Mutating a nanobody against eukaryotic translation initiation factor 5

The nanobody in this study covered a surface of eukaryotic translation initiation factor 5 (eIF5) made of helices and neighbouring loops, where hydrophobic side chains lay among charged and polar ones. All structures were modelled, and every statement about binding came from a prediction rather than a measurement.

The target sequence was: MSVNVNRSVSDQFYRYKMPRLIAKVEGKGNGIKTVIVNMVDVAKALNRPPTYPTKFFGCELGAQTQFDTKNDRYIVNGSHEANKLQDMLDGFIKKFVLGY

The starting nanobody sequence was: QLQLQESGPGLVKPSETLSLTCTVSGGSISSVRYSWGWIRQPPGKGLEWIGHILGPRRTKYNPSLENRVTISVDTSKNQFSLKLSSVTAADTAVYYCARAPVYEDDDDDDDDDYRGQGTLVTVSS

Computed backbone of the complex, before any changes:
Amino acid sequence: MSVNVNRSVSDQFYRYKMPRLIAKVEGKGNGIKTVIVNMVDVAKALNRPPTYPTKFFGCELGAQTQFDTKNDRYIVNGSHEANKLQDMLDGFIKKFVLGY
Amino acid sequence: QLQLQESGPGLVKPSETLSLTCTVSGGSISSVRYSWGWIRQPPGKGLEWIGHILGPRRTKYNPSLENRVTISVDTSKNQFSLKLSSVTAADTAVYYCARAPVYEDDDDDDDDDYRGQGTLVTVSS
């Protein structure tokens, strides 16, 4: 049975919503890096600075990270799949955001 | 398969507290990819969201109810609960527990909204 929600209730009462992490691999060979293109939006939904989850990825992956906050670029060196970064972000959220 | 089962008293006296529990099987209450909530349908009326919880302490409540509502999680029992204080006859409804995905774009698999069968709670002397 489908659930019908009264549309006059404000969006803040429907569900917690956040964007999925979007990552783009750039470069070649030893210069390959992964740019998290929506890290600012993801971090805003978490009420955390975008550098925090990016550093967490670096620590978990053993990879250097780069922050160009002026251009909203958050980078993890190496080629990393978006789904793997999303799984790691779930770990960050569970431990540091929700307090499990 | 994911299952949500409501439990609690079907009859509550006015001014007392309505207390319901949702037992989750086939999934984990502690997953950060889902929020857990309560919905009710008064007789002859539409569905009304009561509130949601994400993690142990992040709640959002319907403002019309927020001064009377507490939603909480017990991860050791894989359960979440509803307490609605100071009830009146207007709180008589079928109450459903539900799971909702957190991510807006997560619609390419079988992560649909799920809810229990519902339990009627009557507020009467």
């Amino acid at each position: 049975m489908s659930v019908n929600v009264n549309r006059s209730v404000s969006d803040q009462f429907y569900r917690y919503k956040m964007p999925r992490l979007i990552a783009k691999v750039e470069g070649k060979g030893n210069g390959i890096k992964t740019v998290i293109v929506n890290m600012v939006d993801v971090a805003k939904a978490l009420n955390r600075p975008p550098t925090y989850p990016t550093k967490f990825f670096g620590c978990e992956l053993g990879a250097q990270t780069q922050f160009d906050t002026k251009n909203d670029r958050y980078i993890v060196n190496g080629s990393h799949e978006a789904n793997k970064l999303q799984d790691m972000l779930d770990g960050f959220i569970k431990k540091f955001v929700l307090g499990y | 398969q994911l299952q949500l089962q409501e439990s609690g008293p079907g009859l509550v006296k006015p001014s007392e507290t309505l207390s319901l529990t949702c037992t989750v099987s086939g999934g984990s209450i502690s997953s950060v990819r889902y929020s857990w909530g309560w919905i009710r349908q008064p007789p002859g009326k539409g569905l009304e969201w009561i509130g949601h919880i994400l993690g142990p302490r992040r709640t959002k409540y319907n403002p019309s109810l927020e001064n009377r509502v507490t939603i909480s999680v017990d991860t050791s029992k894989n359960q979440f609960s509803l307490k609605l204080s100071s009830v009146t006859a207007a709180d008589t409804a079928v109450y459903y527990c539900a799971r909702a995905p957190v991510y807006e774009d997560d619609d390419d698999d079988d992560d649909d909204d799920y809810r229990g069968q519902g339990t009627l709670v009557t507020v009467s002397s």

Residues were numbered sequentially along each chain, without an antibody numbering scheme. Each step mutated the template, meaning the best design up to that point, and was compared with it.

Step 1 introduced Y103W in CDR3, and predicted binding was weaker. The tyrosine had rested against target M18, P19, R20 and Q86 and formed hydrogen bonds with Q86 and D90. Tryptophan is larger and lacks the hydroxyl, which may have mattered, but the variant could not be placed reliably on the target.

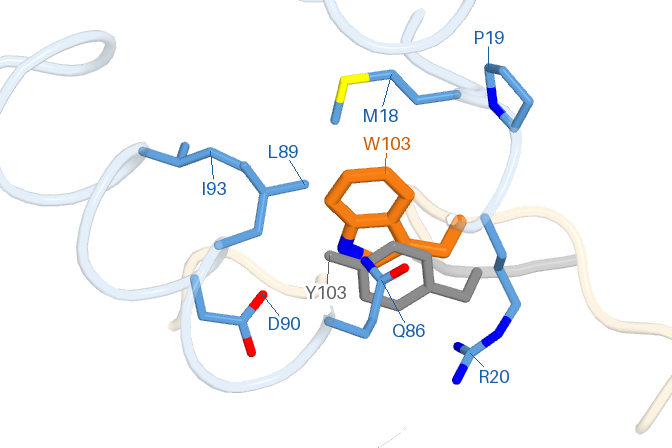
Y103W is shown near target M18, Q86 and D90, with the old side chain in gray, the new one in orange and target residues in blue. Each close-up shows one of several predicted models, with close polar atoms joined by dashes; the description keeps to bonds found in a majority of the models.

Step 2 tried Y103N, and computed binding went down. No dependable pose emerged. Asparagine can form hydrogen bonds, but it was probably too short to replace the ring or reach the tyrosine's partners.

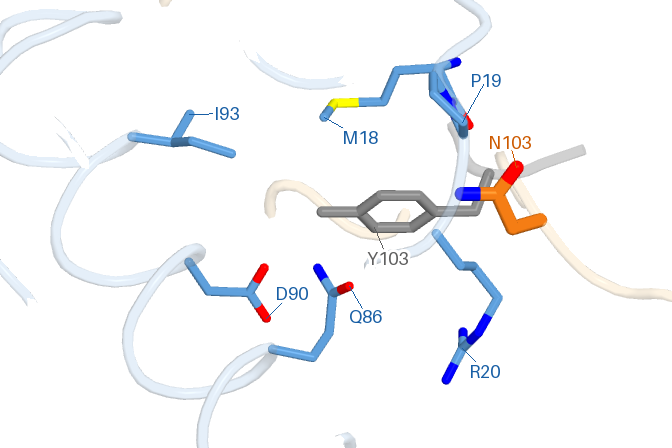
Y103N, laid onto the template's pose, appears beside target M18, Q86 and D90.

Step 3 combined R33Q and S35I in CDR1 with Y103F, and the set was predicted to be harmful. Binder R33 had formed salt bridges with target D87 and D90, while S35 had only grazed target Y16. Losing the arginine's charge and the tyrosine's hydroxyl plausibly left target D90 short of partners, though the pose was uncertain and no mutation could be singled out.

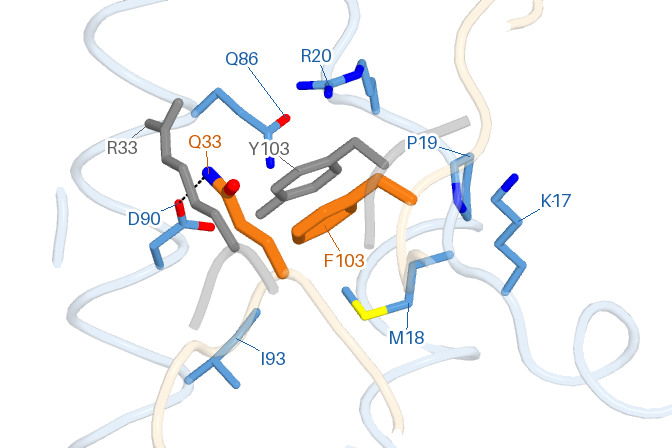
Y103F and R33Q are shown with target R20, Q86 and D90.

In step 4, R33N, Y103M and D106Y together made the modelled interaction weaker. They removed the aromatic ring at 103, the charge of R33, and the charge through which D106 in CDR3 had paired with target R20. Any of these could have contributed, and the model did not settle on an arrangement.

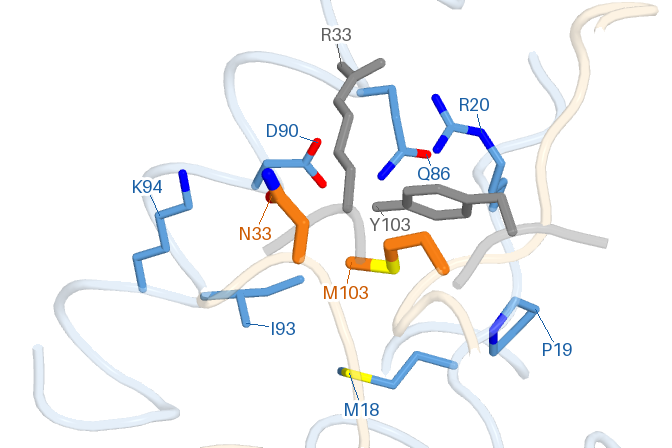
Y103M and R33N are drawn among target M18, R20, Q86 and D90.

Step 5, S30V in CDR1, was predicted to be harmless but brought no gain. Valine lay against target Y100 as serine had, so the extra hydrophobic surface apparently found little to do. The starting design remained the template.

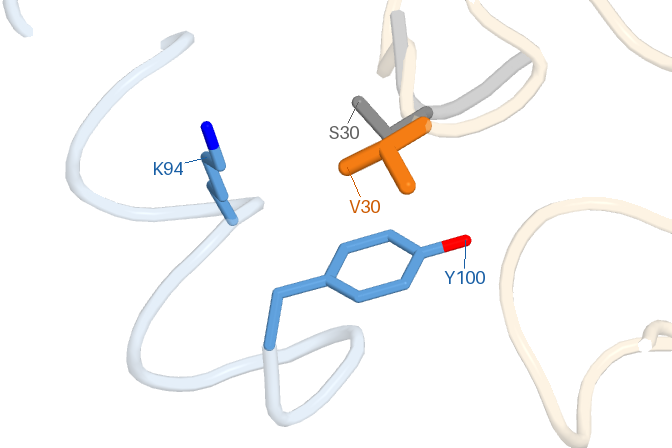
S30V is shown next to target K94 and Y100.

Step 6 made L54W in CDR2, and predicted binding was much stronger. Leucine had touched target Y16 and L98. Tryptophan kept both and also reached M18, L46 and I93, suggesting that its broad ring filled a hydrophobic hollow that leucine had only partly occupied. In CDR3, P101 gained contact with target R15 and E104 with target M18, while Y103 lost target P19. This variant became the template.

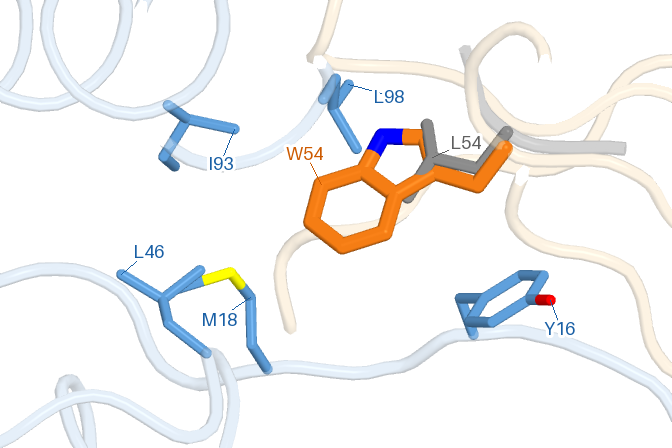
L54W is shown among target Y16, M18, L46, I93 and L98.

Step 7 tested Y103W on the new template, and computed binding went down. The tryptophan reached target P19, L89 and I93 but gave up the hydrogen bonds to Q86 and D90. In this setting, the added hydrophobic contact apparently did not repay the polar loss.

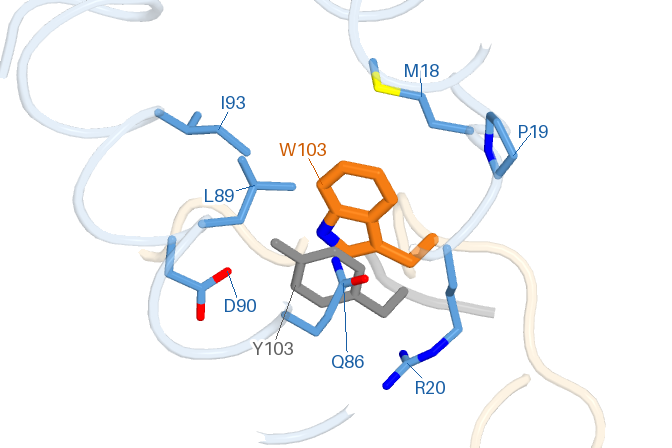
Y103W appears with target P19, Q86, L89, D90 and I93.

Step 8, G55F in CDR2, was predicted to weaken binding. Glycine had only brushed target L98 and Y100, whereas phenylalanine leaned on Y100 and made a backbone hydrogen bond to it. These contacts did not explain the result, although the loop may have needed glycine's freedom to bend.

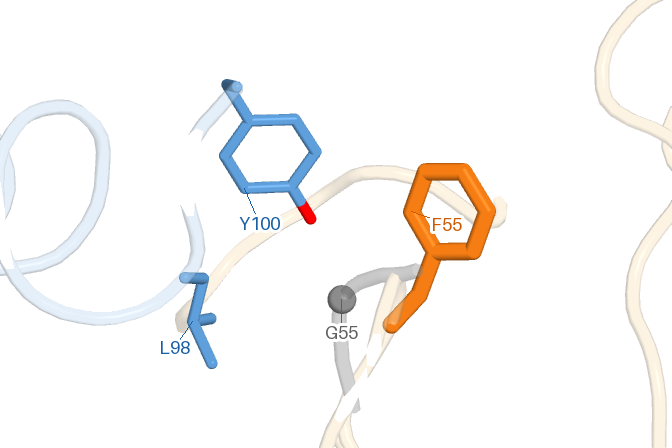
G55F is drawn beside target L98 and Y100.

Step 9 joined S35I, R58I and V102F, and the modelled interaction got much weaker. In CDR2, R58 had formed hydrogen bonds with target Y16 and the backbone of L46, but isoleucine kept only the contact with L98. Binder I35 reached target F13, and F102 in CDR3 held on to target M18, while positions 54 and 102 both lost target Y16. The retreat from Y16 was a plausible cause, but the mutations could not be judged separately.

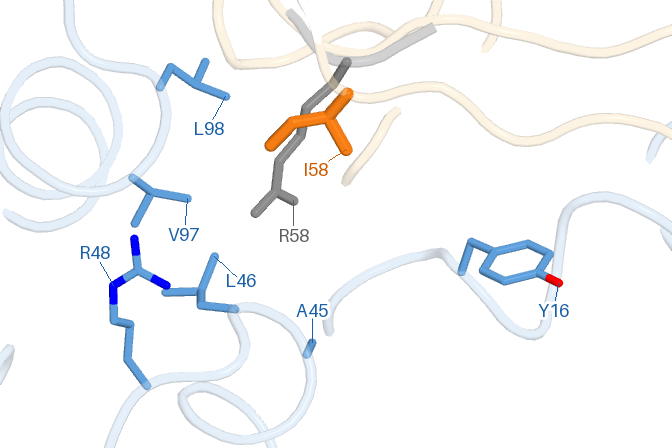
R58I is shown with target Y16, L46, R48 and L98.

With P101N in CDR3, step 10 gave weaker predicted binding. Asparagine preserved the backbone hydrogen bond to target R15 but lost proline's close fit against that residue, which may have been costly in this pose.

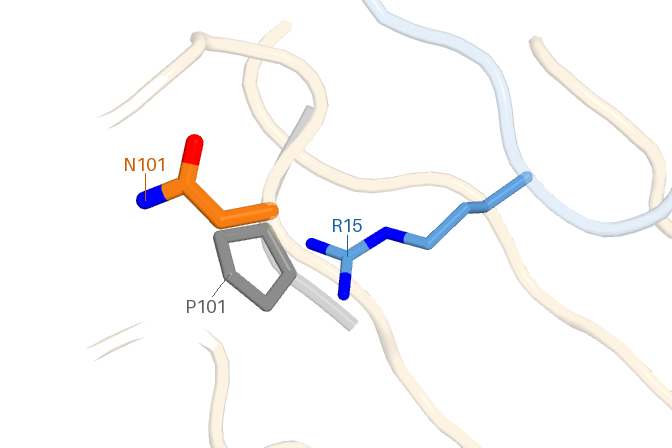
P101N is shown beside target R15.

Step 11 introduced P56W, R58V and V102W, and computed binding went down sharply. Binder P56 in CDR2 had rested on target Y100, R58 had bonded to the backbone of target L46, and V102 had paired backbone to backbone with target M18. The variant had no trustworthy pose, so crowding by the tryptophans and loss of the arginine remained only possible explanations.

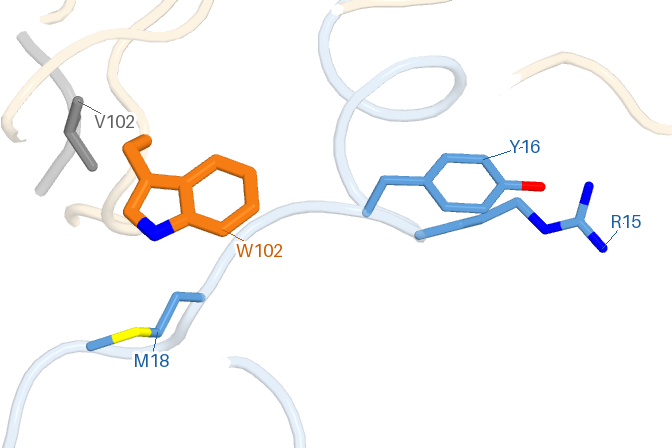
V102W appears near target R15, Y16 and M18.

Step 12 tried P56F alone, which was predicted to be very harmful. Phenylalanine still touched target Y100, but binder S30 lost that residue, W54 lost target L98, and P101 lost its hydrogen bond to target R15. Such scattered losses suggested that the rigid proline had helped to shape CDR2 and seat the binder.

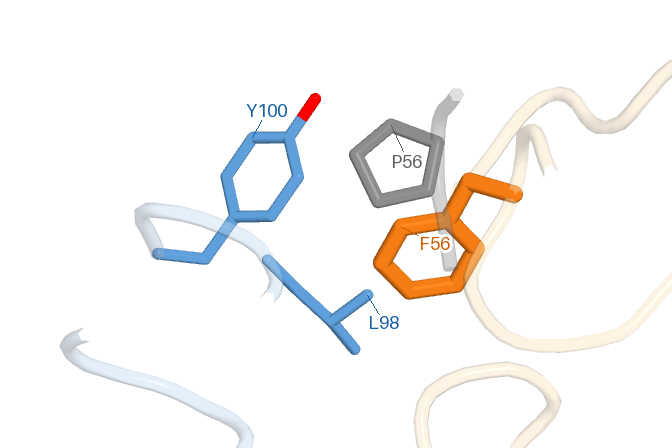
P56F is drawn with target L98 and Y100.

Step 13 combined P101N, Y103W and Y114H in CDR3, and the modelled interaction got stronger. The pose shifted, and W103 now lay among target M18, P19, R20, V42, Q86, L89 and I93. The backbone hydrogen bond from position 101 moved from target R15 to K17, framework W49 traded target Y14 for Q12 and Y16, and binder A100 met target F13. Position 114 had no lasting target contact before or after.

P101N and Y103W had each been unfavourable alone, so their value apparently depended on each other, on Y114H, or on the shifted pose. All three mutations passed into the template.

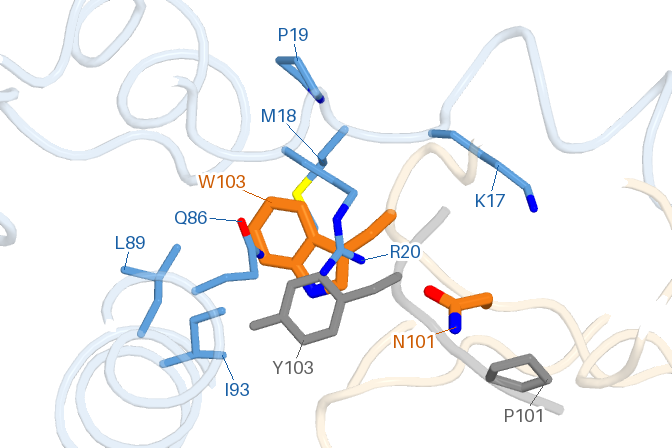
Y103W and P101N are shown with target K17, M18, Q86, L89 and I93.

Step 14 applied R57Q, R58W and V102L, and predicted binding was much weaker. Binder R57 in CDR2 had hardly met the target, whereas R58 and V102 had made hydrogen bonds to the backbones of target L46 and M18, respectively. The variant could not be positioned with confidence. Replacing R58 and V102 had again accompanied a large loss, without showing which mattered more.

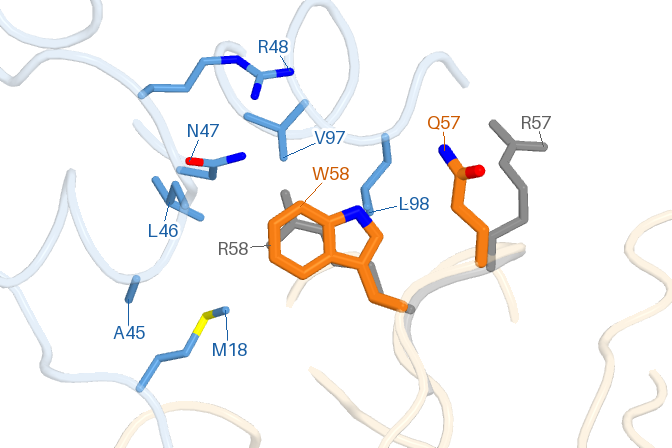
R58W and R57Q appear near target L46, R48 and L98.

Step 15, S35M in CDR1, was predicted to strengthen binding. Serine had made no consistent contact in this template, while methionine reached target F13 and Y16. Its long, flexible, sulfur-bearing side chain probably suited those aromatic rings. Binder W54 also gained target V97 and framework I39 met target Q12, although N101 lost its hydrogen bond to target K17. The mutation was carried forward.

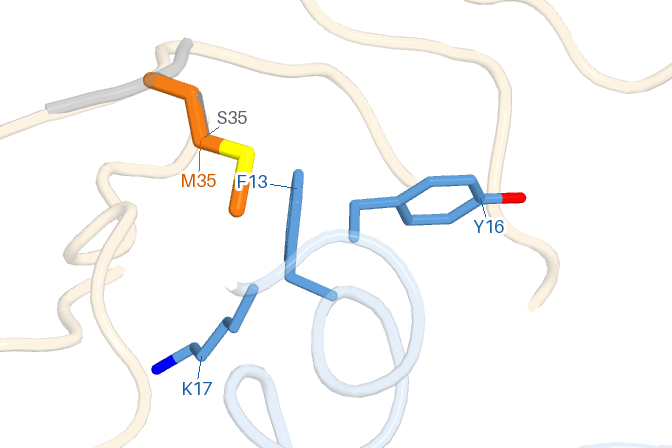
S35M is shown beside target F13, Y16 and K17.

Step 16 restored tyrosine with W103Y, and computed binding went down steeply. Tyrosine formed a hydrogen bond with target Q86 but did not reach P19, V42, L89 or I93, and binder M35 lost target Y16. This reversal isolated the value of W103 in the current template. Together with steps 1 and 7, it showed that the preferred ring depended on the rest of the binder.

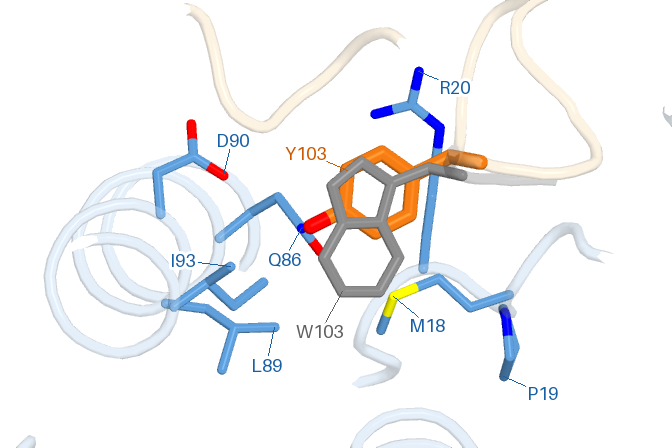
W103Y is drawn among target P19, Q86, L89 and I93.

In step 17, G55D, R57Q and R58K in CDR2 were together predicted to be harmful. Binder D55 and Q57 only skimmed the target. K58 kept the positive charge but lost arginine's contacts with target L46 and L98, hinting that charge alone was not enough, though the other mutations may have shared the blame.

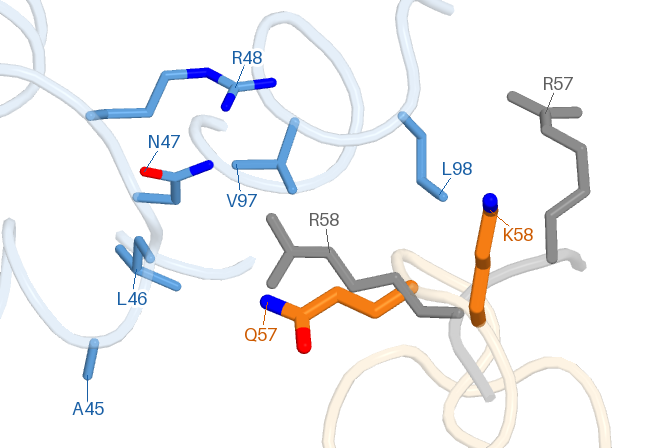
R58K and R57Q are shown with target A45, L46 and L98.

Step 18 made M35I, and the modelled interaction got much weaker. Isoleucine retained target F13 but lost Y16, and a recovered hydrogen bond from binder N101 to target K17 did not compensate. Both side chains are hydrophobic, so the shorter, branched shape of isoleucine was the likely problem.

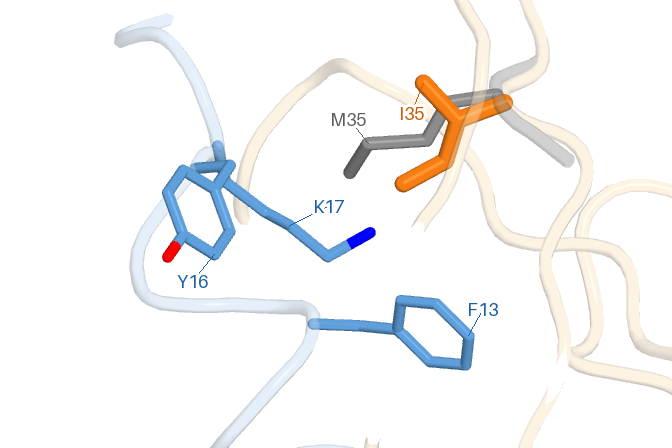
M35I appears beside target F13, Y16 and K17.

Step 19 tried S30R, and predicted binding was essentially unchanged. Arginine made only glancing contact with target Y100, where serine had sat closer. As with valine, the position seemed tolerant, and the template kept its serine.

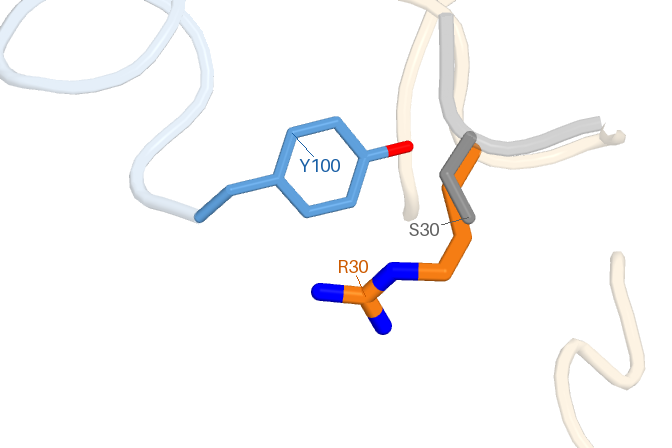
S30R is shown next to target Y100.

The best design was the template from step 15, carrying S35M, L54W, P101N, Y103W and Y114H. Its predicted binding was much stronger than that of the starting nanobody, and its interface was modelled with confidence.

Its sequence was: QLQLQESGPGLVKPSETLSLTCTVSGGSISSVRYMWGWIRQPPGKGLEWIGHIWGPRRTKYNPSLENRVTISVDTSKNQFSLKLSSVTAADTAVYYCARANVWEDDDDDDDDDHRGQGTLVTVSS

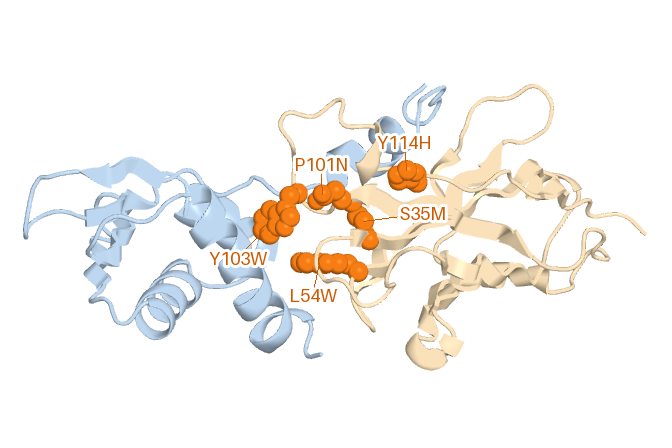
The whole final complex is shown with the target in pale blue, the binder in pale orange and the side chains that differ from the start as orange spheres.

Overall, the predictions favoured large hydrophobic side chains of the proper shape at three binder positions. Tryptophan at 54 reached target M18, L46, I93, V97 and L98, and flexible methionine at 35 spanned target F13 and Y16. Tryptophan at 103 extended to target V42, L89 and I93, but was preferred to tyrosine only in designs that also carried N101 and H114. Around these, the best design retained the salt bridges from R33 to target D87 and D90, the hydrogen bond from R58 to target L46, and the backbone pairing of V102 and E104 with target M18, although none of these residues was tested alone.

The predictions disfavoured phenylalanine in place of binder G55 or P56, isoleucine at 35, asparagine at 103, and every combination that replaced R33, R58 or V102, while position 30 accepted change without benefit. Added bulk was favoured where it reached further hydrophobic residues of the target, and not at the edge beside target Y100.